# A mixed acidic and greasy site: a nanobody workshop on the Prevotella CHC2-type zinc finger domain

How does a small binder hold a surface that is oily in one place and charged a few residues away? The target is the zinc finger CHC2-type domain-containing protein from Prevotella sp. HMSC073D09, or one domain of it. Domains of this type are best known from bacterial DNA primases. The site offers leucine and aromatic side chains, which favor greasy partners. Beside them lie several acids, which favor positive charge, and a few lysines, which do not. A binder has to match each patch without spoiling its neighbor.

Everything here is computed: structures and outcomes are predictions, and no assay stands behind them.

Target sequence: MTLDEIKAISIKDYLGSMSIYPIKNYGYYGMYKSPFRNEHTPSFKVDYNQNLWYDFALDEGGSLIDLVMKLHRDIQ

Starting nanobody sequence: QVQLQESGGGLVQAGGSLRLSCAASGGLFGLLVVGWFRQAPGKEREFVAASFQMKDKTYYADSVRGRFTISRDNAKNTVYLEMNSLKPEDTAVYYCAASRNARGGGYSPEDYKFWGQGTQVTVSS

Backbone model:
């Protein structure tokens, strides 16, 4: 699998493979409970068109690769 | 490495309009906080406006609120500053600035890592 093919994998589908679904959809983006912590109010935005995420509690965002890397670090 | 190129500056009569463009390359455009600053001769660089698309936020200095509008075109990786009702006091070099993470809220030049070379705006009376 090439780097370009990995970049094309949607964050929505990746999260869905882990049974993580949006709490609320706004068309081109969805709001999720953050995959980095247990929380009640969704604070994790996924932009489906740009395939980017942003965590409002951490004030941090990234690509799918950034998401996978951060989840791997947290699992340790 | 993000690179920024401003364009659209020039000479305009008071009350006129200009649109500045800031083309970005070398980064994840959707994650960039993009700001406009200006510097008149003998003055410090001052904040004009900023856009943080992922937060769905735009910010304006009080001196330009209601006259200037910041917007984006994601297909072109470009941020625009539409300047209306221009005054001689708006005369300055306008700089585009960007950062992936502007933790200070984006109002200070220190919040931005990447800078363009500037474009001159001159408003005649």

Residues are numbered sequentially along each chain. On the target, L52, W53, Y54 and F56 form the greasy part of the site; D47, D59, E60 and D66 bring negative charge; K7, K45 and K70 bring positive charge. The starting nanobody is the first current lead. Its CDR1 places L28 and L31 against target L52, and L31 also reaches G61 and G62. In CDR2, F52 lies on Y54, M54 sits among D47, L52, W53 and Y54, and K55 pairs with D59. Each mutant below is compared with the current lead at that point.

## K55N

Binder K55, in CDR2, rests against target Y54 and F56 and forms a salt bridge with D59. The substitution puts a shorter, neutral asparagine there. Can a polar side chain do the work of a charged one?

Prediction: K55N is far inferior by the score, and the current lead stays. No reliable placement emerges for N55, so its contacts cannot be read. A likely reason is the lost positive charge, since asparagine cannot form a salt bridge with D59.

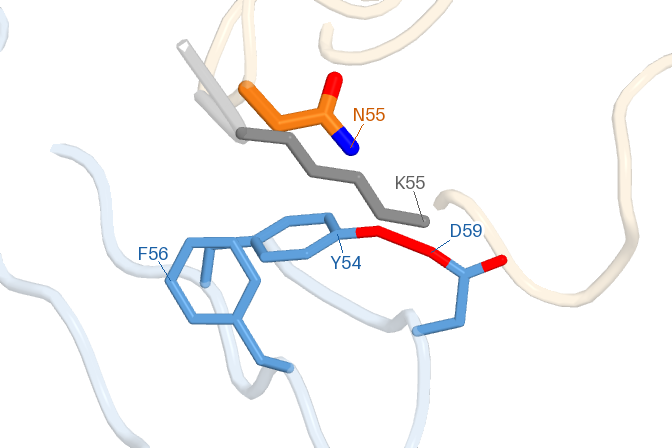
Close-up of K55N, with the old side chain gray, the new one orange and target residues Y54, F56 and D59 blue. Only one of the repeated predictions is pictured each time, with dashes for its possible hydrogen bonds; only those that persist from model to model count as bonds in the text.

## N101R

Binder N101, in CDR3, only grazes target D59. The substitution brings in a long, positively charged arginine. Does a charge near an acid find a partner?

Prediction: binding is essentially unchanged, and the current lead is kept. R101 makes no lasting contact with the target, while M54 loses its contact with D47 and K55 its contact with F56. The new charge probably gains little because it never settles against an acid.

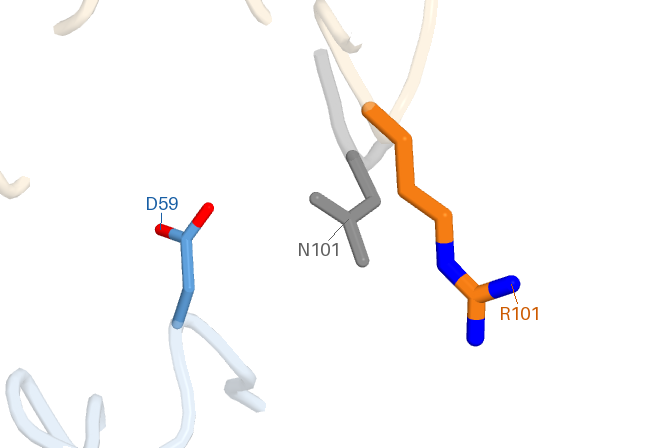
Close-up of N101R, with target residue D59 drawn.

## G30Y

Binder G30, in CDR1, has no side chain and lies lightly against target Q50 and L52. The substitution adds a large aromatic ring. Is there room for it, and would it find the greasy patch?

Prediction: G30Y is predicted to bind far more weakly, so the current lead remains. The position of Y30 is not predicted with confidence. The likely problem is bulk, at a place where the lead has only a glycine.

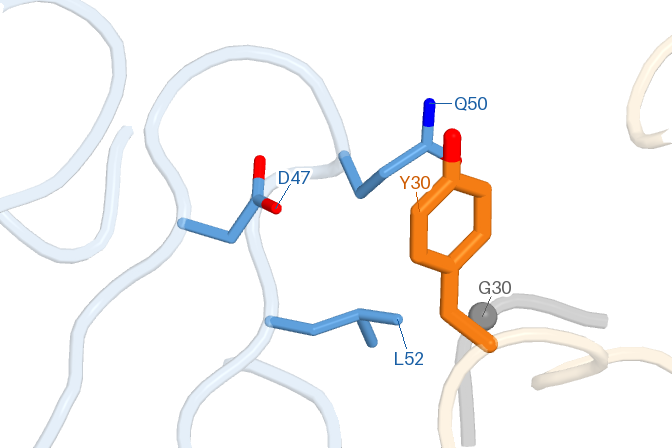
Close-up of G30Y, with target residues D47, Q50 and L52 drawn.

## M54E

Binder M54, in CDR2, touches target D47, L52, W53 and Y54, and its backbone hydrogen-bonds to K45. The substitution replaces a flexible, greasy side chain with a negatively charged one. Could the nearby lysine compensate?

Prediction: computed binding goes down by a large margin, and the lead does not change. E54 has no dependable predicted position. Glutamate probably suits this spot poorly because it puts a charge among greasy residues and near the like-charged D47.

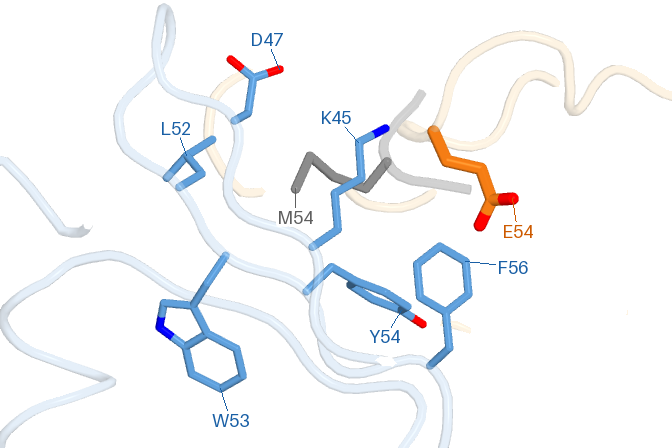
Close-up of M54E, the variant laid onto the earlier design's pose, with target residues K45, D47, L52, W53, Y54 and F56 drawn.

## Q53K

Binder Q53, in CDR2, makes only slight contact with target K45 and Q50. The substitution gives it a longer side chain with a positive charge. Does the extra reach help, or does K45 object?

Prediction: Q53K is superior by the score and becomes the current lead. K53 now lies against Q50, and the whole binder shifts. F29 also meets Q50, the G30 backbone hydrogen-bonds to Q50, and L32 reaches Y54. In exchange, L28 leaves L52, and L31 leaves G61 and G62. The longer side chain plausibly favors the new arrangement, though the shift makes it hard to credit any single contact.

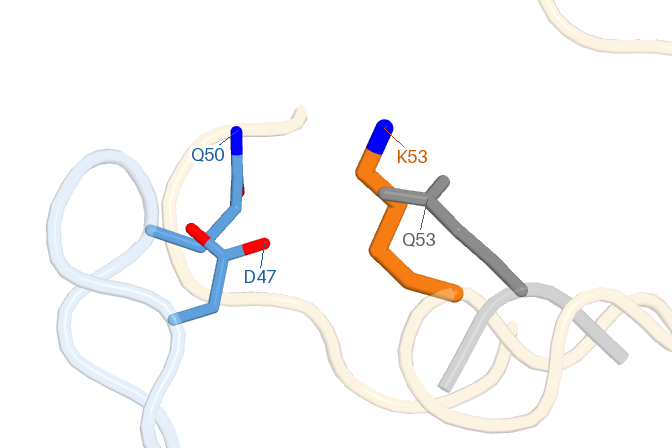
Close-up of Q53K, with target residues D47 and Q50 drawn.

## R103K

In the current lead, binder R103 in CDR3 forms a salt bridge with target E60, with the like-charged K70 close by. The substitution keeps the positive charge but changes the group that carries it. Is charge alone enough?

Prediction: R103K is predicted to bind far more weakly, and the current lead holds. K103 cannot be placed with confidence. Lysine could still pair with an acid, so charge does not explain the drop; arginine's broader charged group may matter, but the contacts do not show it.

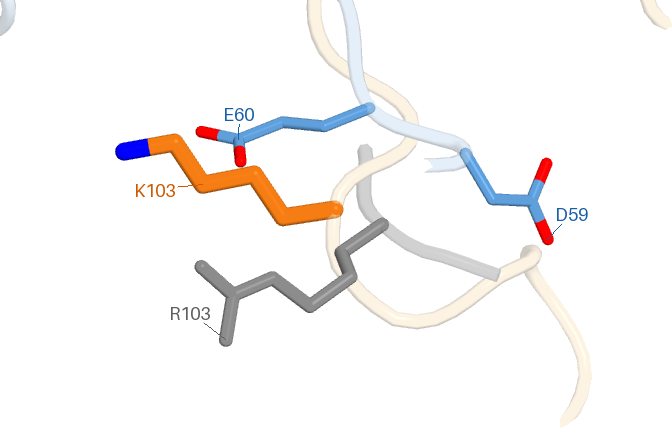
Close-up of R103K, the variant laid onto the earlier design's pose, with target residues D59 and E60 drawn.

## K55V

Binder K55 still lies on target Y54 and pairs with D59. The substitution swaps it for valine, which is short, greasy and uncharged. Can contact with the aromatic ring make up for the missing charge?

Prediction: predicted binding is greatly reduced, so K55 stays in the lead. V55 has no trustworthy position. As with asparagine, the likely cost is the salt bridge to D59, which valine cannot form.

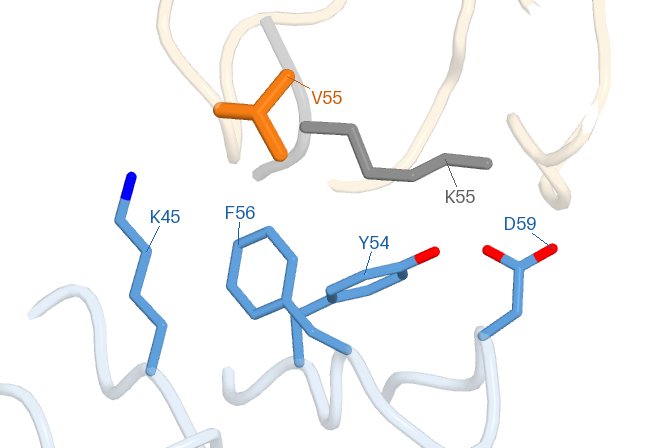
Close-up of K55V, with target residues K45, Y54, F56 and D59 drawn.

## L28V/R103H/G104S

Three substitutions arrive together. Binder L28, in CDR1, lightly touches target Q50 and becomes a smaller valine. R103 pairs with E60 near K70 and becomes histidine. G104, whose backbone hydrogen-bonds to the backbone of D59, becomes serine. Do these fairly modest swaps add up to a gain?

Prediction: the triple mutant is far inferior by the score, and the current lead is untouched. None of the three new residues is placed confidently. Weakening the R103 pairing with E60 is one plausible cause, but this mutant cannot divide the blame.

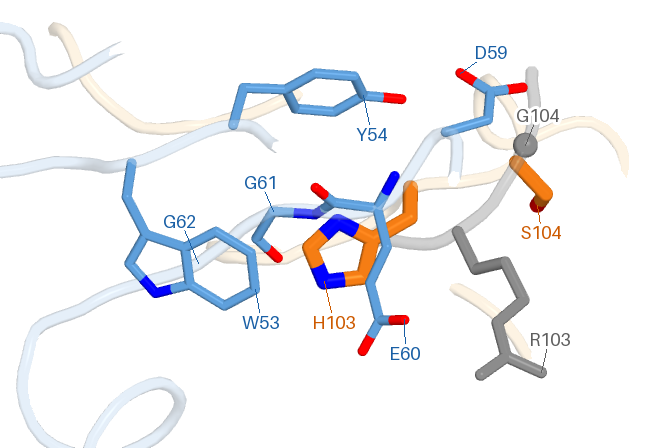
Close-up of R103H and G104S, the variant laid onto the earlier design's pose, with target residues W53, Y54, D59, E60, G61 and G62 drawn.

## K55R

Binder K55 touches target Y54 and pairs with D59. Arginine keeps the positive charge in a larger, flatter group. If charge is what counts here, should the swap be harmless?

Prediction: computed binding falls a long way, and K55 is retained. R55 is left without a confident position. Its charge should still suit D59, so the contacts offer no explanation; the larger side chain may simply fit poorly in these surroundings.

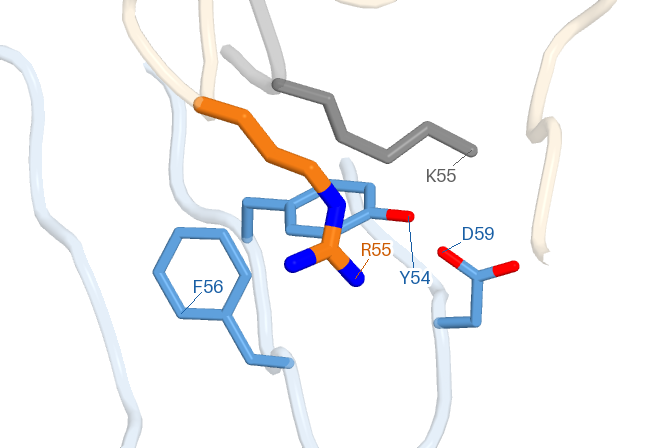
Close-up of K55R, with target residues Y54, F56 and D59 drawn.

## K53S

Binder K53 lies against target Q50. Serine is much shorter and neutral. Does the arrangement seen with K53 survive without the long side chain?

Prediction: K53S is predicted to bind far more weakly, and K53 stays. S53 only skims K45 and Q50, and the binder shifts again. L28 returns to L52, and L31 to G61 and G62, while F29 and the G30 backbone lose Q50 and L32 loses Y54. Serine is probably too short to hold the K53 arrangement in place.

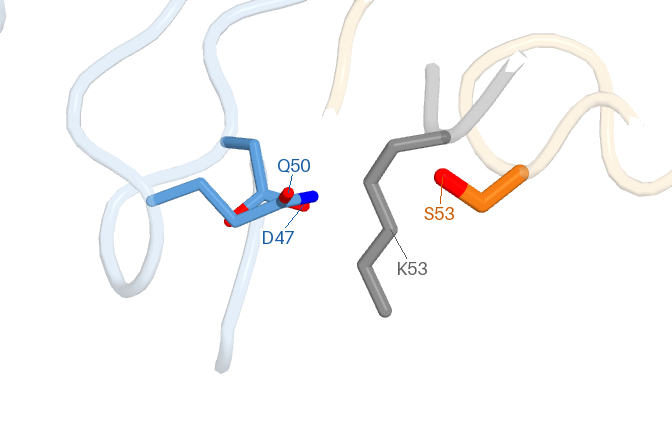
Close-up of K53S, with target residues D47 and Q50 drawn.

## K53T

The same binder residue, K53, with the same contact to target Q50, now becomes threonine. It is slightly larger than serine but still short and neutral. Is that small increase enough?

Prediction: K53T is far inferior by the score, and the lead carries on unchanged. T53 is not placed with any certainty. The likely reason is again lost length: threonine cannot reach as far as lysine.

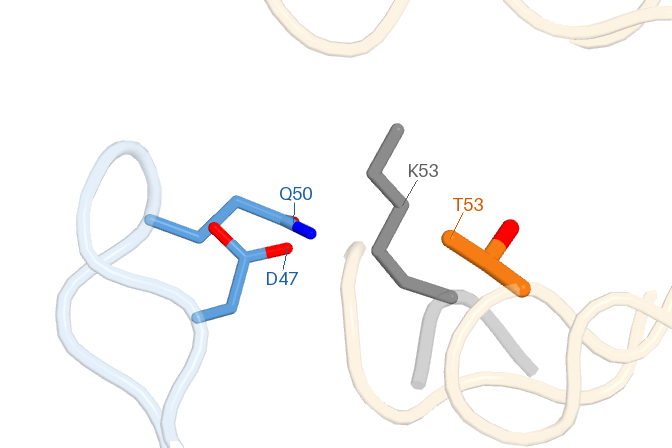
Close-up of K53T, with target residues D47 and Q50 drawn.

## L28Q

Binder L28, in CDR1, has only a light contact with target Q50. The substitution makes it glutamine, similar in size but polar. Would a polar side chain suit a polar neighbor better?

Prediction: predicted binding is sharply reduced, and L28 remains. No firm position is predicted for Q28. The slight contact of L28 does not account for so large a drop; losing a greasy side chain may matter in a way the contacts do not reveal.

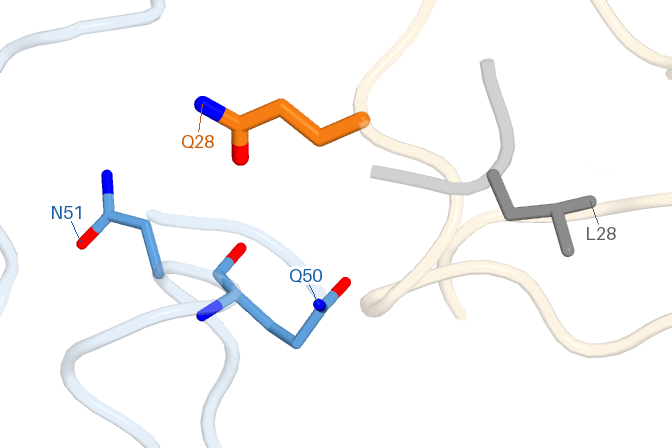
Close-up of L28Q, the variant laid onto the earlier design's pose, with target residues Q50 and N51 drawn.

## F29N

Binder F29, in CDR1, lies against target N49 and Q50, both polar. The substitution trades a large aromatic ring for a small polar side chain. Is the lost surface worth the gain in polarity?

Prediction: F29N is predicted to bind more tightly and is the new current lead. The N29 side chain hydrogen-bonds to the backbone of N49 and still touches Q50. K55 gains contact with F56, while K53 loses Q50 and M54 loses V46. The likely benefit is a polar side chain facing polar neighbors.

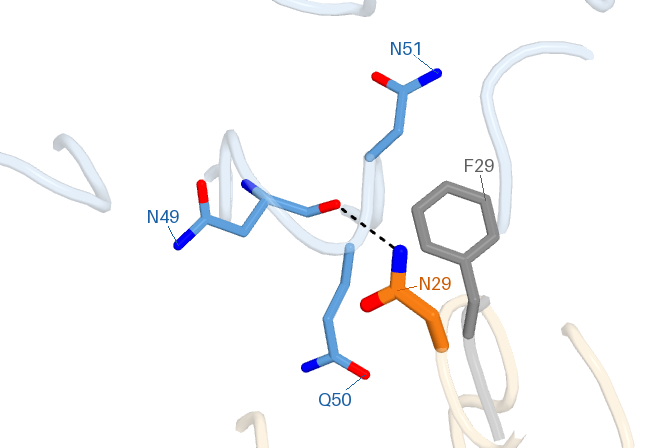
Close-up of F29N, with target residues N49, Q50 and N51 drawn.

## K55R, asked again

With N29 in place, binder K55 hydrogen-bonds to target Y54, touches Y54 and F56, and pairs with D59. Does arginine fare differently in this changed setting?

Prediction: no, computed binding again drops steeply, and K55 stays in the lead. This time R55 is placed, and it keeps every contact that K55 had. F52 also meets Y54, K53 meets Q50 and M54 meets V46. By contacts alone this mutant looks sound, so they do not explain the result.

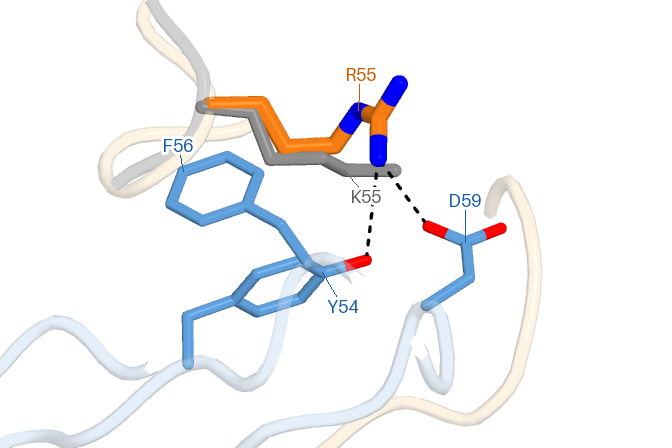
Close-up of K55R, with target residues Y54, F56 and D59 drawn.

## F52H/K55R/N101H

Three substitutions come together. Binder F52, in CDR2, has no lasting target contact in the current lead and becomes histidine. K55, with its contacts to target Y54, F56 and D59, becomes arginine. N101, in CDR3, hydrogen-bonds to D66 and becomes histidine. Can arginine at 55 work in different company?

Prediction: the triple mutant is superior by the score and takes over as the current lead. H52 lies on Y54. R55 keeps D59 and its hydrogen bond to Y54 but loses F56. H101 hydrogen-bonds to E60 and also touches G62 and D66. K53 regains Q50, and M54 regains V46. Histidine is both aromatic and polar, which may suit these mixed surroundings, but the gain belongs to the set.

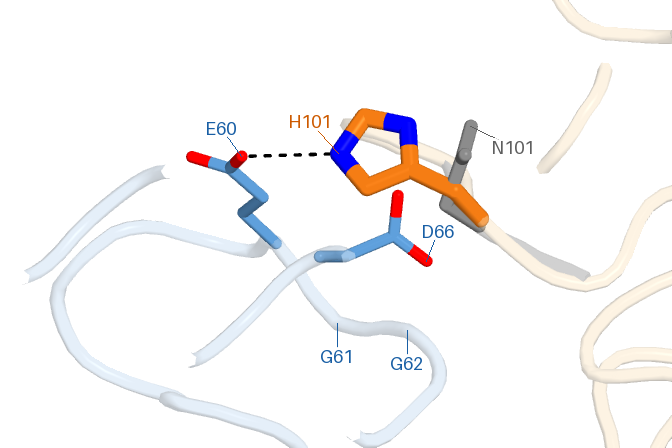
Close-up of N101H, with target residues E60, G61, G62 and D66 drawn.

## K53T/M54R/R100G

Again three at once. Binder K53 touches target Q50 and becomes threonine. M54, in contact with K45, V46, D47, L52, W53 and Y54, becomes arginine. R100, in CDR3, sits near the like-charged K7 and becomes glycine. Does removing that clash offset the other two changes?

Prediction: this mutant is predicted to bind far more weakly, and the current lead stands. All three new residues lack a confident position. A charged arginine among the greasy neighbors of M54 is a plausible problem, but the individual effects cannot be separated.

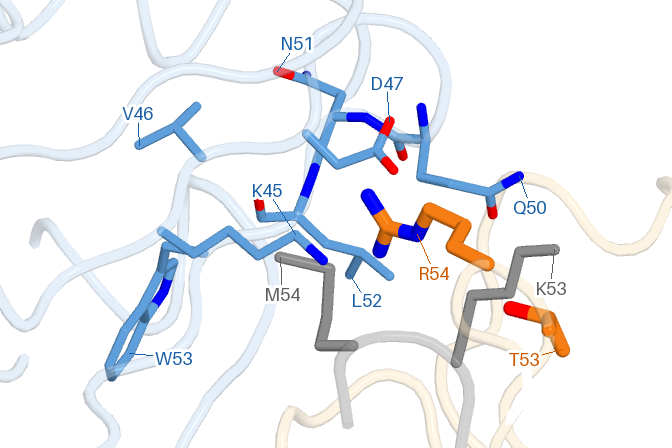
Close-up of M54R and K53T, the variant laid onto the earlier design's pose, with target residues K45, V46, D47, Q50, N51, L52 and W53 drawn.

## R103E

Binder R103 touches target E60 and forms a salt bridge with it, with K70 nearby. Glutamate reverses the charge. Which neighbor matters more, the acid or the lysine?

Prediction: R103E is inferior by the score, plainly though not drastically, and R103 is kept. E103 still touches E60, but two negative charges now sit close together. Swapping an attraction for a repulsion is the likely reason.

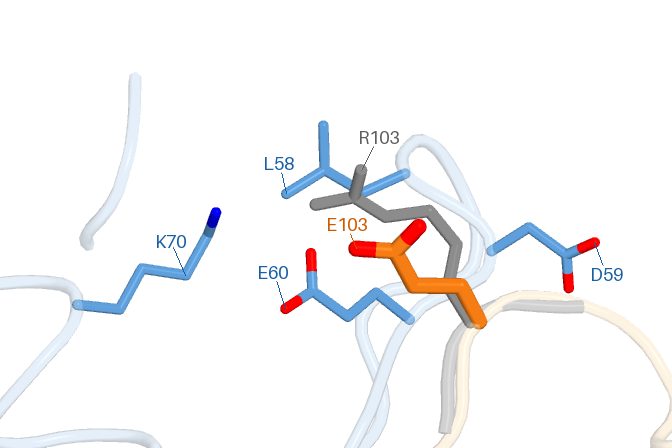
Close-up of R103E, with target residues L58, D59, E60 and K70 drawn.

## G104I

Binder G104, in CDR3, hydrogen-bonds backbone to backbone with target D59. Isoleucine adds a bulky, greasy side chain. If the hydrogen bond survives, does the extra surface help?

Prediction: computed binding goes down by a wide margin, and G104 remains. The hydrogen bond is indeed kept, and I104 also lies against D59. A greasy side chain gains little from a charged acid, and its bulk may be unwelcome here.

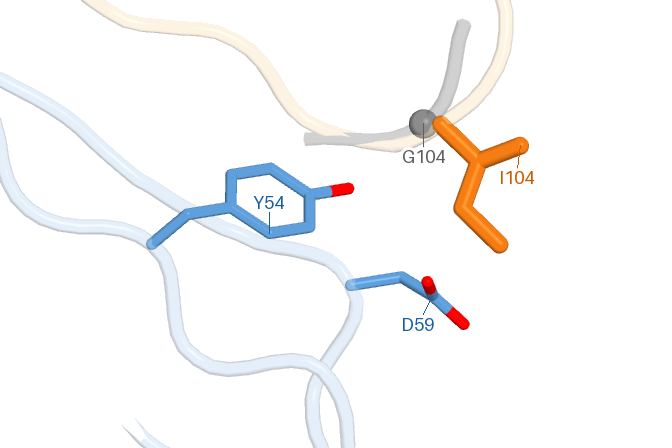
Close-up of G104I, with target residues Y54 and D59 drawn.

## H101N

Binder H101 hydrogen-bonds to target E60 and touches E60, G62 and D66. The substitution restores asparagine at this position while H52 and R55 stay. How much does the lead depend on H101?

Prediction: very little, as predicted binding is about the same, and the current lead is retained. N101 hydrogen-bonds to D66 instead. D56 gains a salt bridge with K45, while R55 loses its contacts with Y54. Both side chains are polar and find an acid to meet, which may be why they are nearly interchangeable.

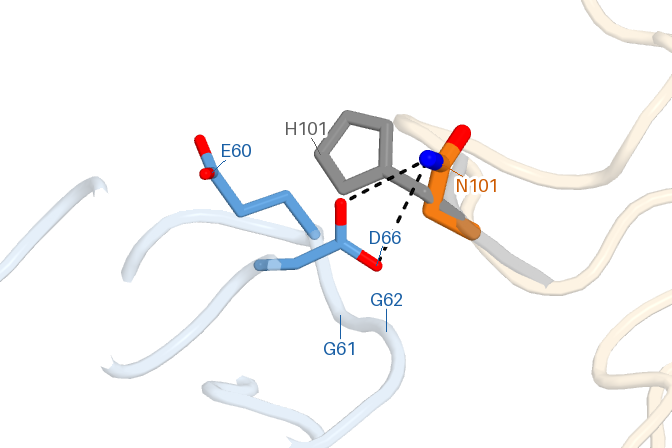
Close-up of H101N, with target residues E60, G61, G62 and D66 drawn.

## The best design overall

The last current lead is the best overall. It carries F29N/F52H/Q53K/K55R/N101H relative to the starting nanobody, and it is predicted to bind far more tightly than that start, with a confidently predicted interface.

Final nanobody sequence: QVQLQESGGGLVQAGGSLRLSCAASGGLNGLLVVGWFRQAPGKEREFVAASHKMRDKTYYADSVRGRFTISRDNAKNTVYLEMNSLKPEDTAVYYCAASRHARGGGYSPEDYKFWGQGTQVTVSS

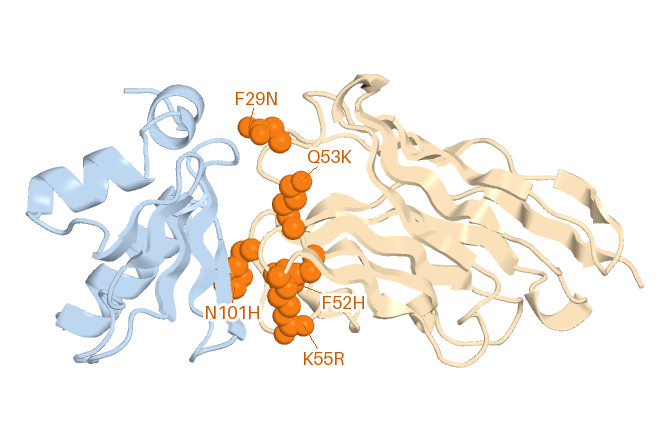
The whole final complex, with the target pale blue, the binder pale orange and the side chains that differ from the start shown as orange spheres.

## What this target wants from a binder

At the greasy center, the predictions favor methionine at binder position 54, where it meets target L52, W53 and Y54 while its backbone holds K45. Glutamate there is strongly disfavored, and arginine failed only in company with other changes.

Facing the acids, they favor positive charge at 55, opposite D59, and arginine at 103, opposite E60. Neutral replacements at 55 do badly. Yet charge is not sufficient: lysine at 103 does badly too, and arginine at 55 does badly twice before succeeding alongside F52H and N101H. Because restoring N101 changes little, the useful partnership is probably R55 with H52, although H52 was never tested alone.

Along the polar edge near N49 and Q50, the predictions favor a small polar side chain at 29 and a long one at 53. Lysine beats glutamine at 53, and serine and threonine fall well short. Position 101 is tolerant, with asparagine and histidine faring alike in the final setting.

Glycine is best left alone at 30 and 104, where bulky side chains are heavily disfavored. Leucine at 28 is also worth keeping, since glutamine does poorly there, even though its contacts do not say why. The broader lesson is to match charge, size and polarity to the local patch, and then to test each substitution in its actual surroundings, because a good set of contacts does not guarantee a good prediction.